# Substitutions in a minibinder against a DUF2441 domain-containing protein

This site on a DUF2441 domain-containing protein from Eubacteriales posed a problem of mixed chemistry. Aromatic and aliphatic side chains lay among acidic and basic ones, so a binder had to cover nonpolar surface without burying charges that lacked a partner.

Target sequence: MNTRYYHVVTERPMELNQVIVFDQAHPNGVANRVKRVLELKENQPEVEADLPAFDKMVLENLGHWSNVASRELMLEKVRKEDFSEFPSRMACLYVSASLEEAEKWAKHFIEIGRETFQIVALENEGNCFTGDAHNCWYECASEEEARKRAFHYWKVLDNGKNEDPVFETIIDGRICVVEVIKDFRDNE

Starting minibinder, 63 residues: MKLTKESIKKVMAMPGGEMPHKISDGKKLNIFKSDKDSSKFKIEDSDIEYTIDEIVELLNKLS

Co-folded model of the target and the binder:
């Protein structure tokens, strides 16, 4: 029996029976953003009107984006060393374990003005992991602290009983769209 | 529609820790989780840190 996951589609519409692959050879948008942040940090080009919007945002906020990139790199380093059975955050799809949670996410995305196409049900030939996003950080005093926080995230340790956890589920491998549950475009 | 605390908290927990917000003059204002205090929020290019209540009120006024 395959576990069902639910996904709010915000980038490009999906079709029934569509297959998506995430693995070492097929990285995701998080991986691409981290790579781009590192390139921009190294080169530090002038901020000009014709730069892509993401590039401008990174260059104008290098401290924040450097912390994001460092966090993702440490999370992946610790995953490869001690938790290799779990999906990489850089080669995965972010999903919900229940339809109810996916519906809440769709409401949140719509409320903030993010284009939202569909809710789909998925099944994958691969792995899954559920963690608390509150265990992700932006600035640490040292590499040792960053490594400890990355280990905490993957080990799913409760670091003080977060009052309002934000659970995130990630899946990898061969992912198939098994149902289009709701298509927000069908209303007009 | 007015932004709610729940939506801001959830969206800003996503990998980038950022949320663009359009203000009334059509410009985008990027909102980040504070690097210093994960319970706080910042507007780009400012050192001022806001609670969730403060940032929700501010963003709704600017909309």
């Amino acid at each position: 029996m395959n576990t069902r996951y639910y996904h709010v589609v915000t980038e490009r519409p999906m079709e029934l029976n569509q297959v998506i692959v995430f693995d070492q050879a097929h990285p995701n948008g998080v991986a691409n953003r981290v790579k781009r942040v590192l390139e921009l940090k190294e080169n530090q080009p002038e901020v000009e009107a014709d730069l892509p919007a993401f590039d401008k945002m990174v260059l104008e906020n290098l401290g924040h984006w450097s912390n994001v990139a460092s966090r993702e790199l440490m999370l992946e380093k610790v995953r490869k060393e001690d938790f290799s059975e779990f999906p990489s955050r850089m080669a995965c799809l972010y999903v919900s374990a229940s339809l109810e949670e996916a519906e809440k996410w769709a409401k949140h995305f719509i409320e903030i003005g993010r284009e939202t196409f569909q809710i789909v049900a998925l099944e994958n030939e691969g792995n899954c992991f559920t963690g608390d996003a509150h265990n992700c950080w932006y600035e640490c005093a040292s590499e040792e602290e960053a490594r400890k926080r990355a280990f905490h995230y993957w080990k799913v340790l409760d670091n003080g009983k977060n009052e309002d956890p934000v659970f995130e589920t990630i899946i990898d491998g061969r992912i198939c769209v098994v149902e289009v549950i709701k298509d927000f475009r069908d209303n007009e | 529609m007015k932004l709610t605390k729940e939506s801001i908290k959830k969206v800003m927990a996503m990998p980038g820790g950022e949320m663009p917000h359009k203000i009334s003059d059509g410009k985008k204002l990027n909102i980040f989780k504070s690097d210093k205090d994960s319970s706080k929020f910042k507007i780009e290019d400012s050192d001022i840190e806001y609670t969730i209540d403060e940032i929700v009120e501010l963003l709704n006024k600017l909309s």

Every structure and binding outcome here was computed, and none was measured. A script chose the substitutions and applied them to the incumbent, the best design up to that point, against which each variant was judged.

## 1. A13Y/H21F

A13Y/H21F was a better predicted binder than the start and became the incumbent. In the binder's first helix, A13 had reached only target V166, whereas tyrosine also lay against target A133, H134 and Y138. Position 21, in the first strand, had no lasting contact before or after, and binder D35 left target Y138. Wider coverage by the tyrosine ring was the likelier cause, although the pair was not separated.

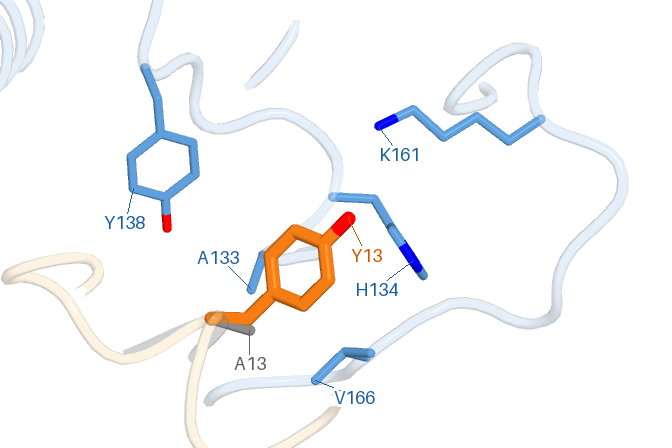
A13Y among target A133, H134, Y138 and V166, with the old side chain gray, the new one orange and target residues blue. In every panel, a dashed line is a polar contact in that particular model; the description keeps to bonds found in a majority of the models.

## 2. K10R/V11Y

K10R/V11Y brought a large predicted loss and was discarded. In the incumbent's first helix, K10 had rested on target W105 and H108, and V11 on target I112. The variant could not be placed reliably, leaving its contacts unknown. Enlarging two adjacent side chains may have crowded the meeting of the binder and target helices.

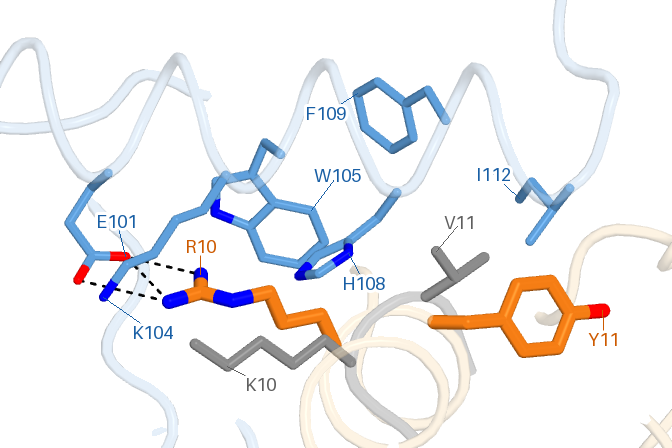
K10R/V11Y near target W105, H108, F109 and I112.

## 3. K33Q/E44V

K33Q/E44V was inferior by the score and was not kept. In the binder's second strand, Q33 retained lysine's contact with target Y138 and added backbone hydrogen bonds to target H64 and Y138. Valine at loop position 44 removed an acid from beside target E60 and touched target M57. These changes looked favorable, but binder T4 and S7 lost hydrogen bonds to target E111 and H108, respectively, which may have outweighed them.

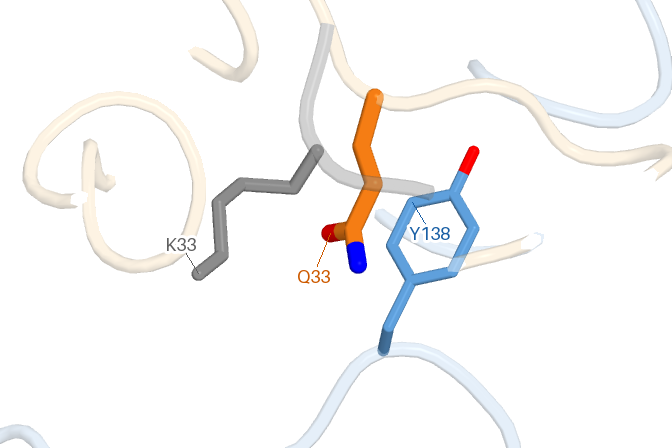
K33Q beside target Y138.

## 4. P15N/N30L

P15N/N30L was a far poorer predicted binder, and the incumbent stood. Binder P15, in the loop after the first helix, had nestled against target V30 and Y94, while N30 in the second strand had touched target M57. No dependable arrangement emerged for the variant. Losing proline's rigid, nonpolar ring was a plausible cause, but the leucine could not be cleared.

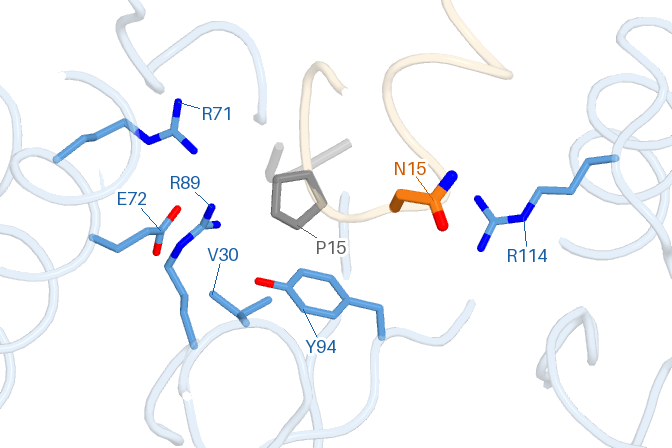
P15N, with the variant laid onto the incumbent's pose, near target V30, R71 and Y94.

## 5. V11Y/E18D

V11Y/E18D gave a predicted loss and was set aside. Binder position 11 exchanged its contact with target I112 for target W105 and H108. At loop position 18, aspartate preserved glutamate's salt bridge to target R33 and contact with target W65. Binder T4 lost its hydrogen bonds to target E111, suggesting that the bulky tyrosine had shifted the first helix, though this variant isolated neither substitution.

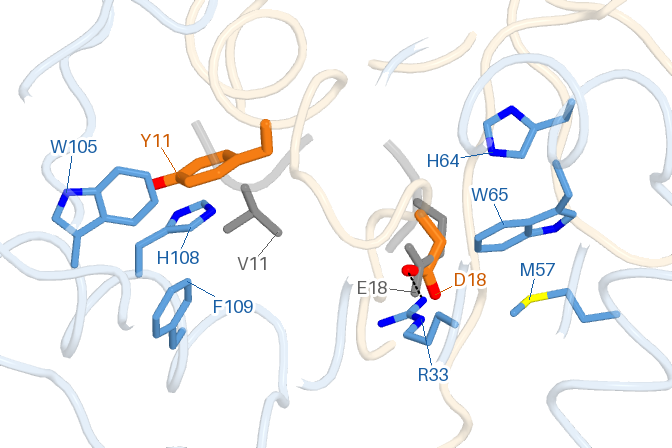
V11Y/E18D with target R33, W65, W105 and H108.

## 6. N60K

By the score, N60K was inferior, so asparagine stayed. This position in the binder's second helix had no persistent contact with the target in either form. Elsewhere, binder M1 met target I112, and binder T4 lost a backbone hydrogen bond to target E111. The contacts did not explain how the remote substitution had its effect.

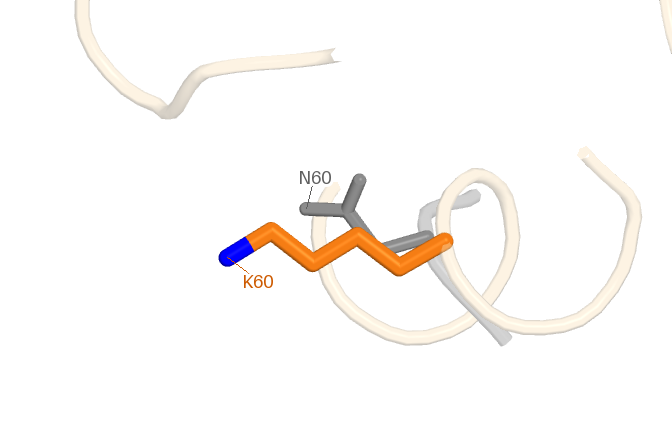
N60K on the binder, with no target residue close enough to draw.

## 7. M1L/E44D

M1L/E44D was a poorer predicted binder and was dropped. Leucine at the binder's N terminus touched target I110 and E111, as methionine had. Binder D44 escaped glutamate's proximity to target E60 and formed a backbone hydrogen bond with target N61. However, binder T4 lost a hydrogen bond to target E111, and binder S7 stopped packing against it. As in variant 3, easing an apparent charge conflict was not enough to carry the pair.

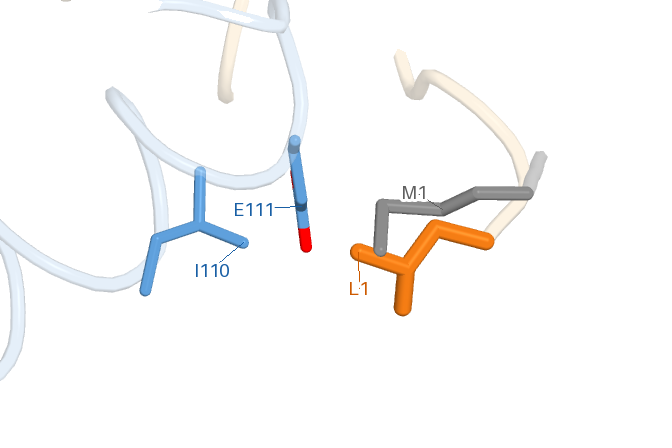
M1L next to target I110 and E111.

## 8. K10L/M12K

K10L/M12K produced a predicted gain, and both first-helix substitutions were carried forward. Leucine met the same target rings as lysine, W105 and H108, and probably suited them better because it brought no charge to desolvate. Binder M12 had only grazed target Y138, whereas K12 made a backbone hydrogen bond to it. New hydrogen bonds also linked binder Y13 to target H134 and binder G16 to target R33. Either substitution could have been responsible.

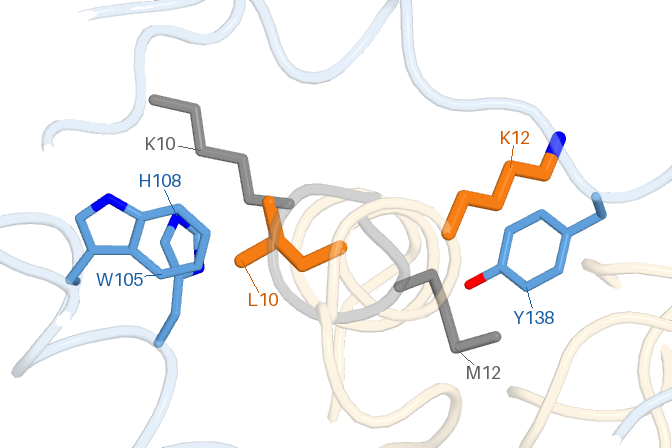
K10L/M12K alongside target W105, H108 and Y138.

## 9. L3I/D45G

L3I/D45G was superior by the score and took over as incumbent. In the binder's N-terminal loop, isoleucine maintained leucine's contact with target I112. At loop position 45, aspartate had sat close to target E60, while glycine had no regular partner. Relief of repulsion between the acids was a reasonable explanation, though a better fit of isoleucine was also possible.

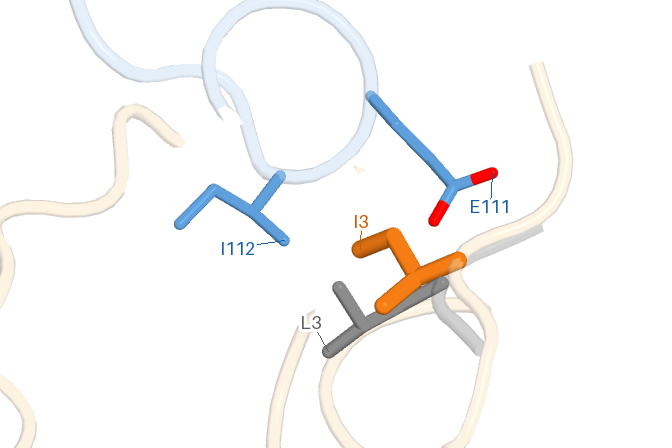
L3I beside target E111 and I112.

## 10. G16D

A large predicted loss followed G16D, and glycine was retained. This binder loop position kept its backbone hydrogen bond to target R33, and aspartate added packing against that arginine, but no salt bridge. Meanwhile binder I3, T4 and S7 lost contacts with target I112, E111 and H108, respectively. Glycine permits backbone angles that strain other residues, so aspartate may have reshaped the loop and displaced the preceding helix.

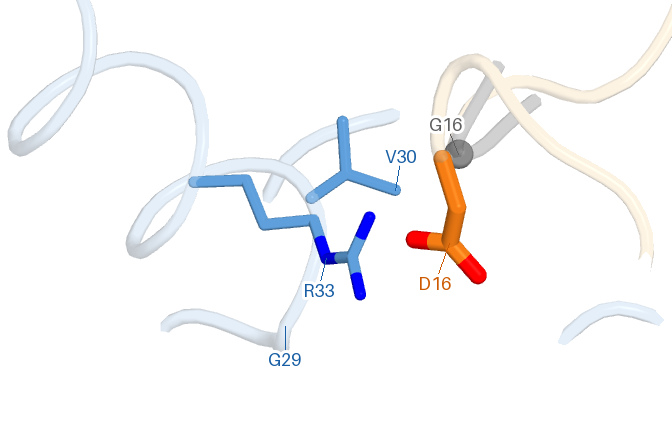
G16D near target G29, V30 and R33.

## 11. E18D

On its own, E18D was a better predicted binder and was adopted. The shorter acid held the salt bridge to target R33 and the contact with target W65, giving up only glutamate's packing on R33. With one fewer rotatable bond, it may have formed the same ion pair at a lower entropic cost. This pointed to V11Y as the liability in variant 5, although the background had since changed.

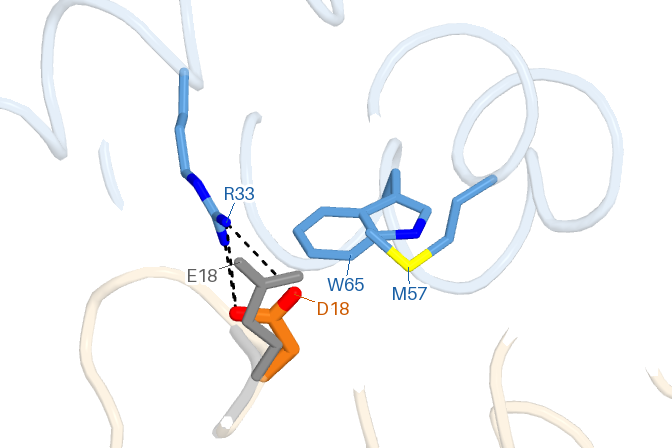
E18D with target R33, M57 and W65.

## 12. L10R/K33S

L10R/K33S proved far inferior by the score and was rejected. Binder R10 still lay on target W105 and H108, reached target V166 and formed a salt bridge with target E101, but it also approached the positive charge of target K104. Binder S33 kept lysine's contact with target Y138 but lost the backbone hydrogen bond to target H64. Both variants with R10 had fared very badly, suggesting a mismatch there, though each carried a second substitution.

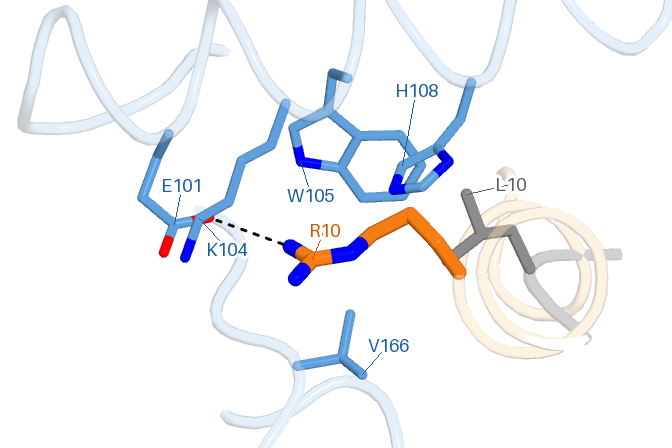
L10R among target E101, K104, W105, H108 and V166.

## 13. P20E

P20E made a much poorer predicted binder, so proline remained. In the binder's first strand, P20 had leaned on target R114. Glutamate formed no salt bridge with that arginine and merely brushed target I112, while binder T4 let go of target E111. Proline's shape and backbone restraint apparently mattered more than a complementary charge.

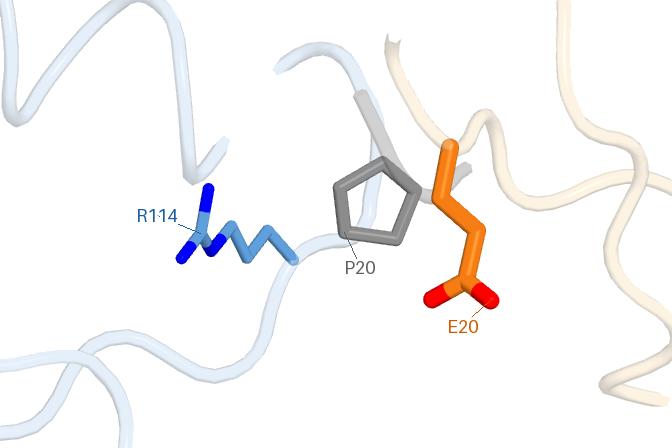
P20E next to target R114.

## 14. P15M/G17Q

With P15M/G17Q came a large predicted loss, and neither was kept. In the incumbent's loop, P15 had contacted target V30 and Y94 and made a backbone hydrogen bond to target R71, while G17 made one to target H64. The variant had no trustworthy placement, as in the earlier replacement of P15. Longer side chains probably did not fit this turn, but their separate effects were unresolved.

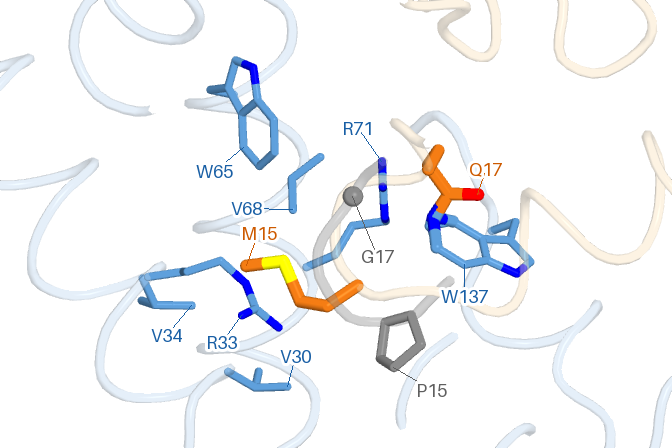
P15M/G17Q near target V30, R33, W65, V68 and R71.

## 15. I3V/S7T

I3V/S7T was about level by the score, leaving the incumbent in place. Valine at binder position 3 lost isoleucine's contact with target I112 and only skimmed target E111. In the binder's first helix, T7 preserved serine's hydrogen bonds to target H108 and E111 and added packing against both. The two effects may have cancelled, or both may have been small.

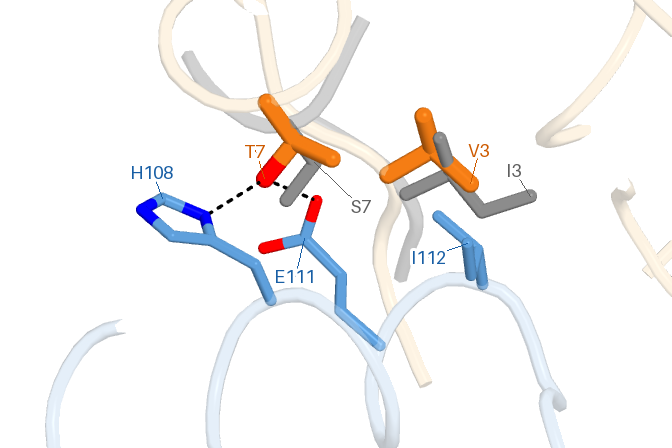
I3V/S7T beside target H108, E111 and I112.

## 16. I3H/V11I

I3H/V11I was a far poorer predicted binder and went no further. Binder H3 still touched target I112, and binder I11, like valine, scarcely reached target Y138. Nearby, binder M1 left target I110 and E111, and binder T4 lost its hydrogen bond to E111. The more polar histidine or the extra bulk at position 11 may have unsettled the N terminus, but the contacts only partly explained so large a loss.

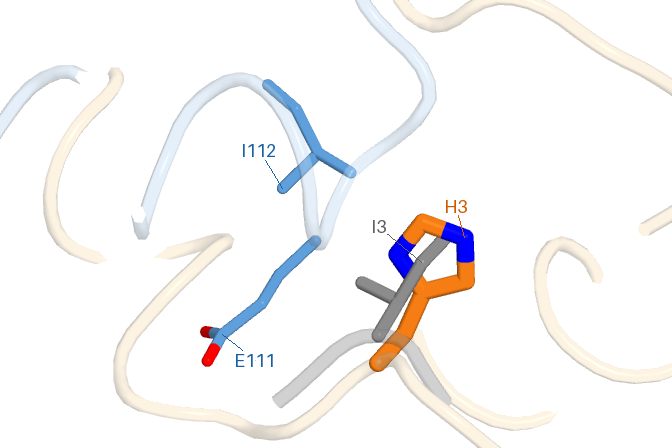
I3H near target E111 and I112.

## 17. F21L

F21L left predicted binding essentially unchanged, and phenylalanine stayed. By this stage binder F21 rested on target I112, and leucine kept that contact while adding target G113. Binder K22 gained a backbone-to-backbone hydrogen bond with target G113 and a salt bridge with target E115, without evident benefit. Either nonpolar side chain seemed adequate in this strand.

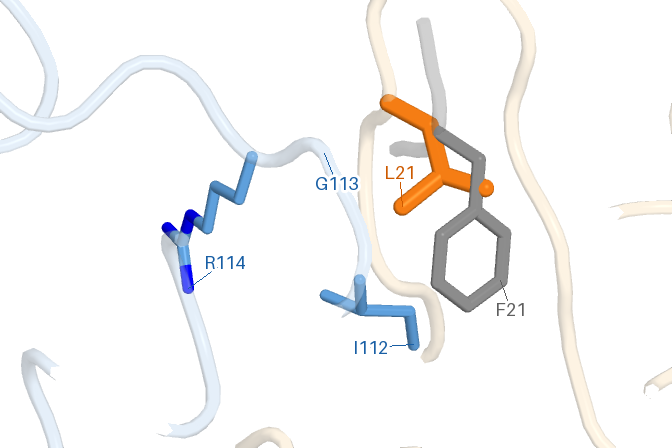
F21L with target I112, G113 and R114.

## The final design and what the target favored

The best design was variant 11, which carried L3I/K10L/M12K/A13Y/E18D/H21F/D45G. It was a far better predicted binder than the start, and its interface was modelled with confidence.

Final sequence: MKITKESIKLVKYMPGGDMPFKISDGKKLNIFKSDKDSSKFKIEGSDIEYTIDEIVELLNKLS

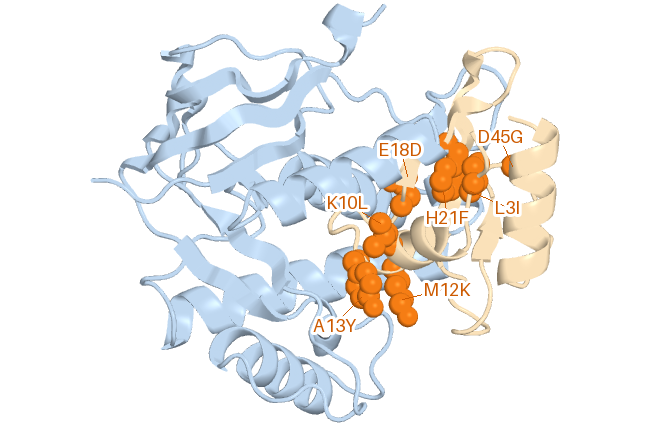
The whole final complex, with the target pale blue, the binder pale orange and side chains that differ from the start as orange spheres.

Along the target helix from W105 to I112, the predictions favored nonpolar binder residues, I3, L10, M14 and M19, accompanied by hydrogen bonds from small hydroxyl-bearing residues at binder positions 4 and 7. Loss of bonding between binder T4 and target E111 recurred in poorer variants. The preferred design also placed its Y13 ring against target A133, H134 and V166, with backbone bonding from its K12 to target Y138. Several of these residues arrived in pairs, so their individual value remained an inference.

In the binder's central loop and first strand, the predictions favored keeping P15, G16, G17 and P20, with a short acid at position 18 facing target R33 and either phenylalanine or leucine at 21. Binder F32, never varied, covered target M57, N61 and H64, and the design with uncharged G45 avoided an acid near target E60.

The predictions disfavored acids at binder positions 16 and 20 and lysine at 60, as well as paired substitutions that included arginine at 10, histidine at 3, a residue larger than valine at 11 or a replacement for K33. Overall, they favored preserving the loop's shape and the seating of the first helix over adding contacts or opposite charges.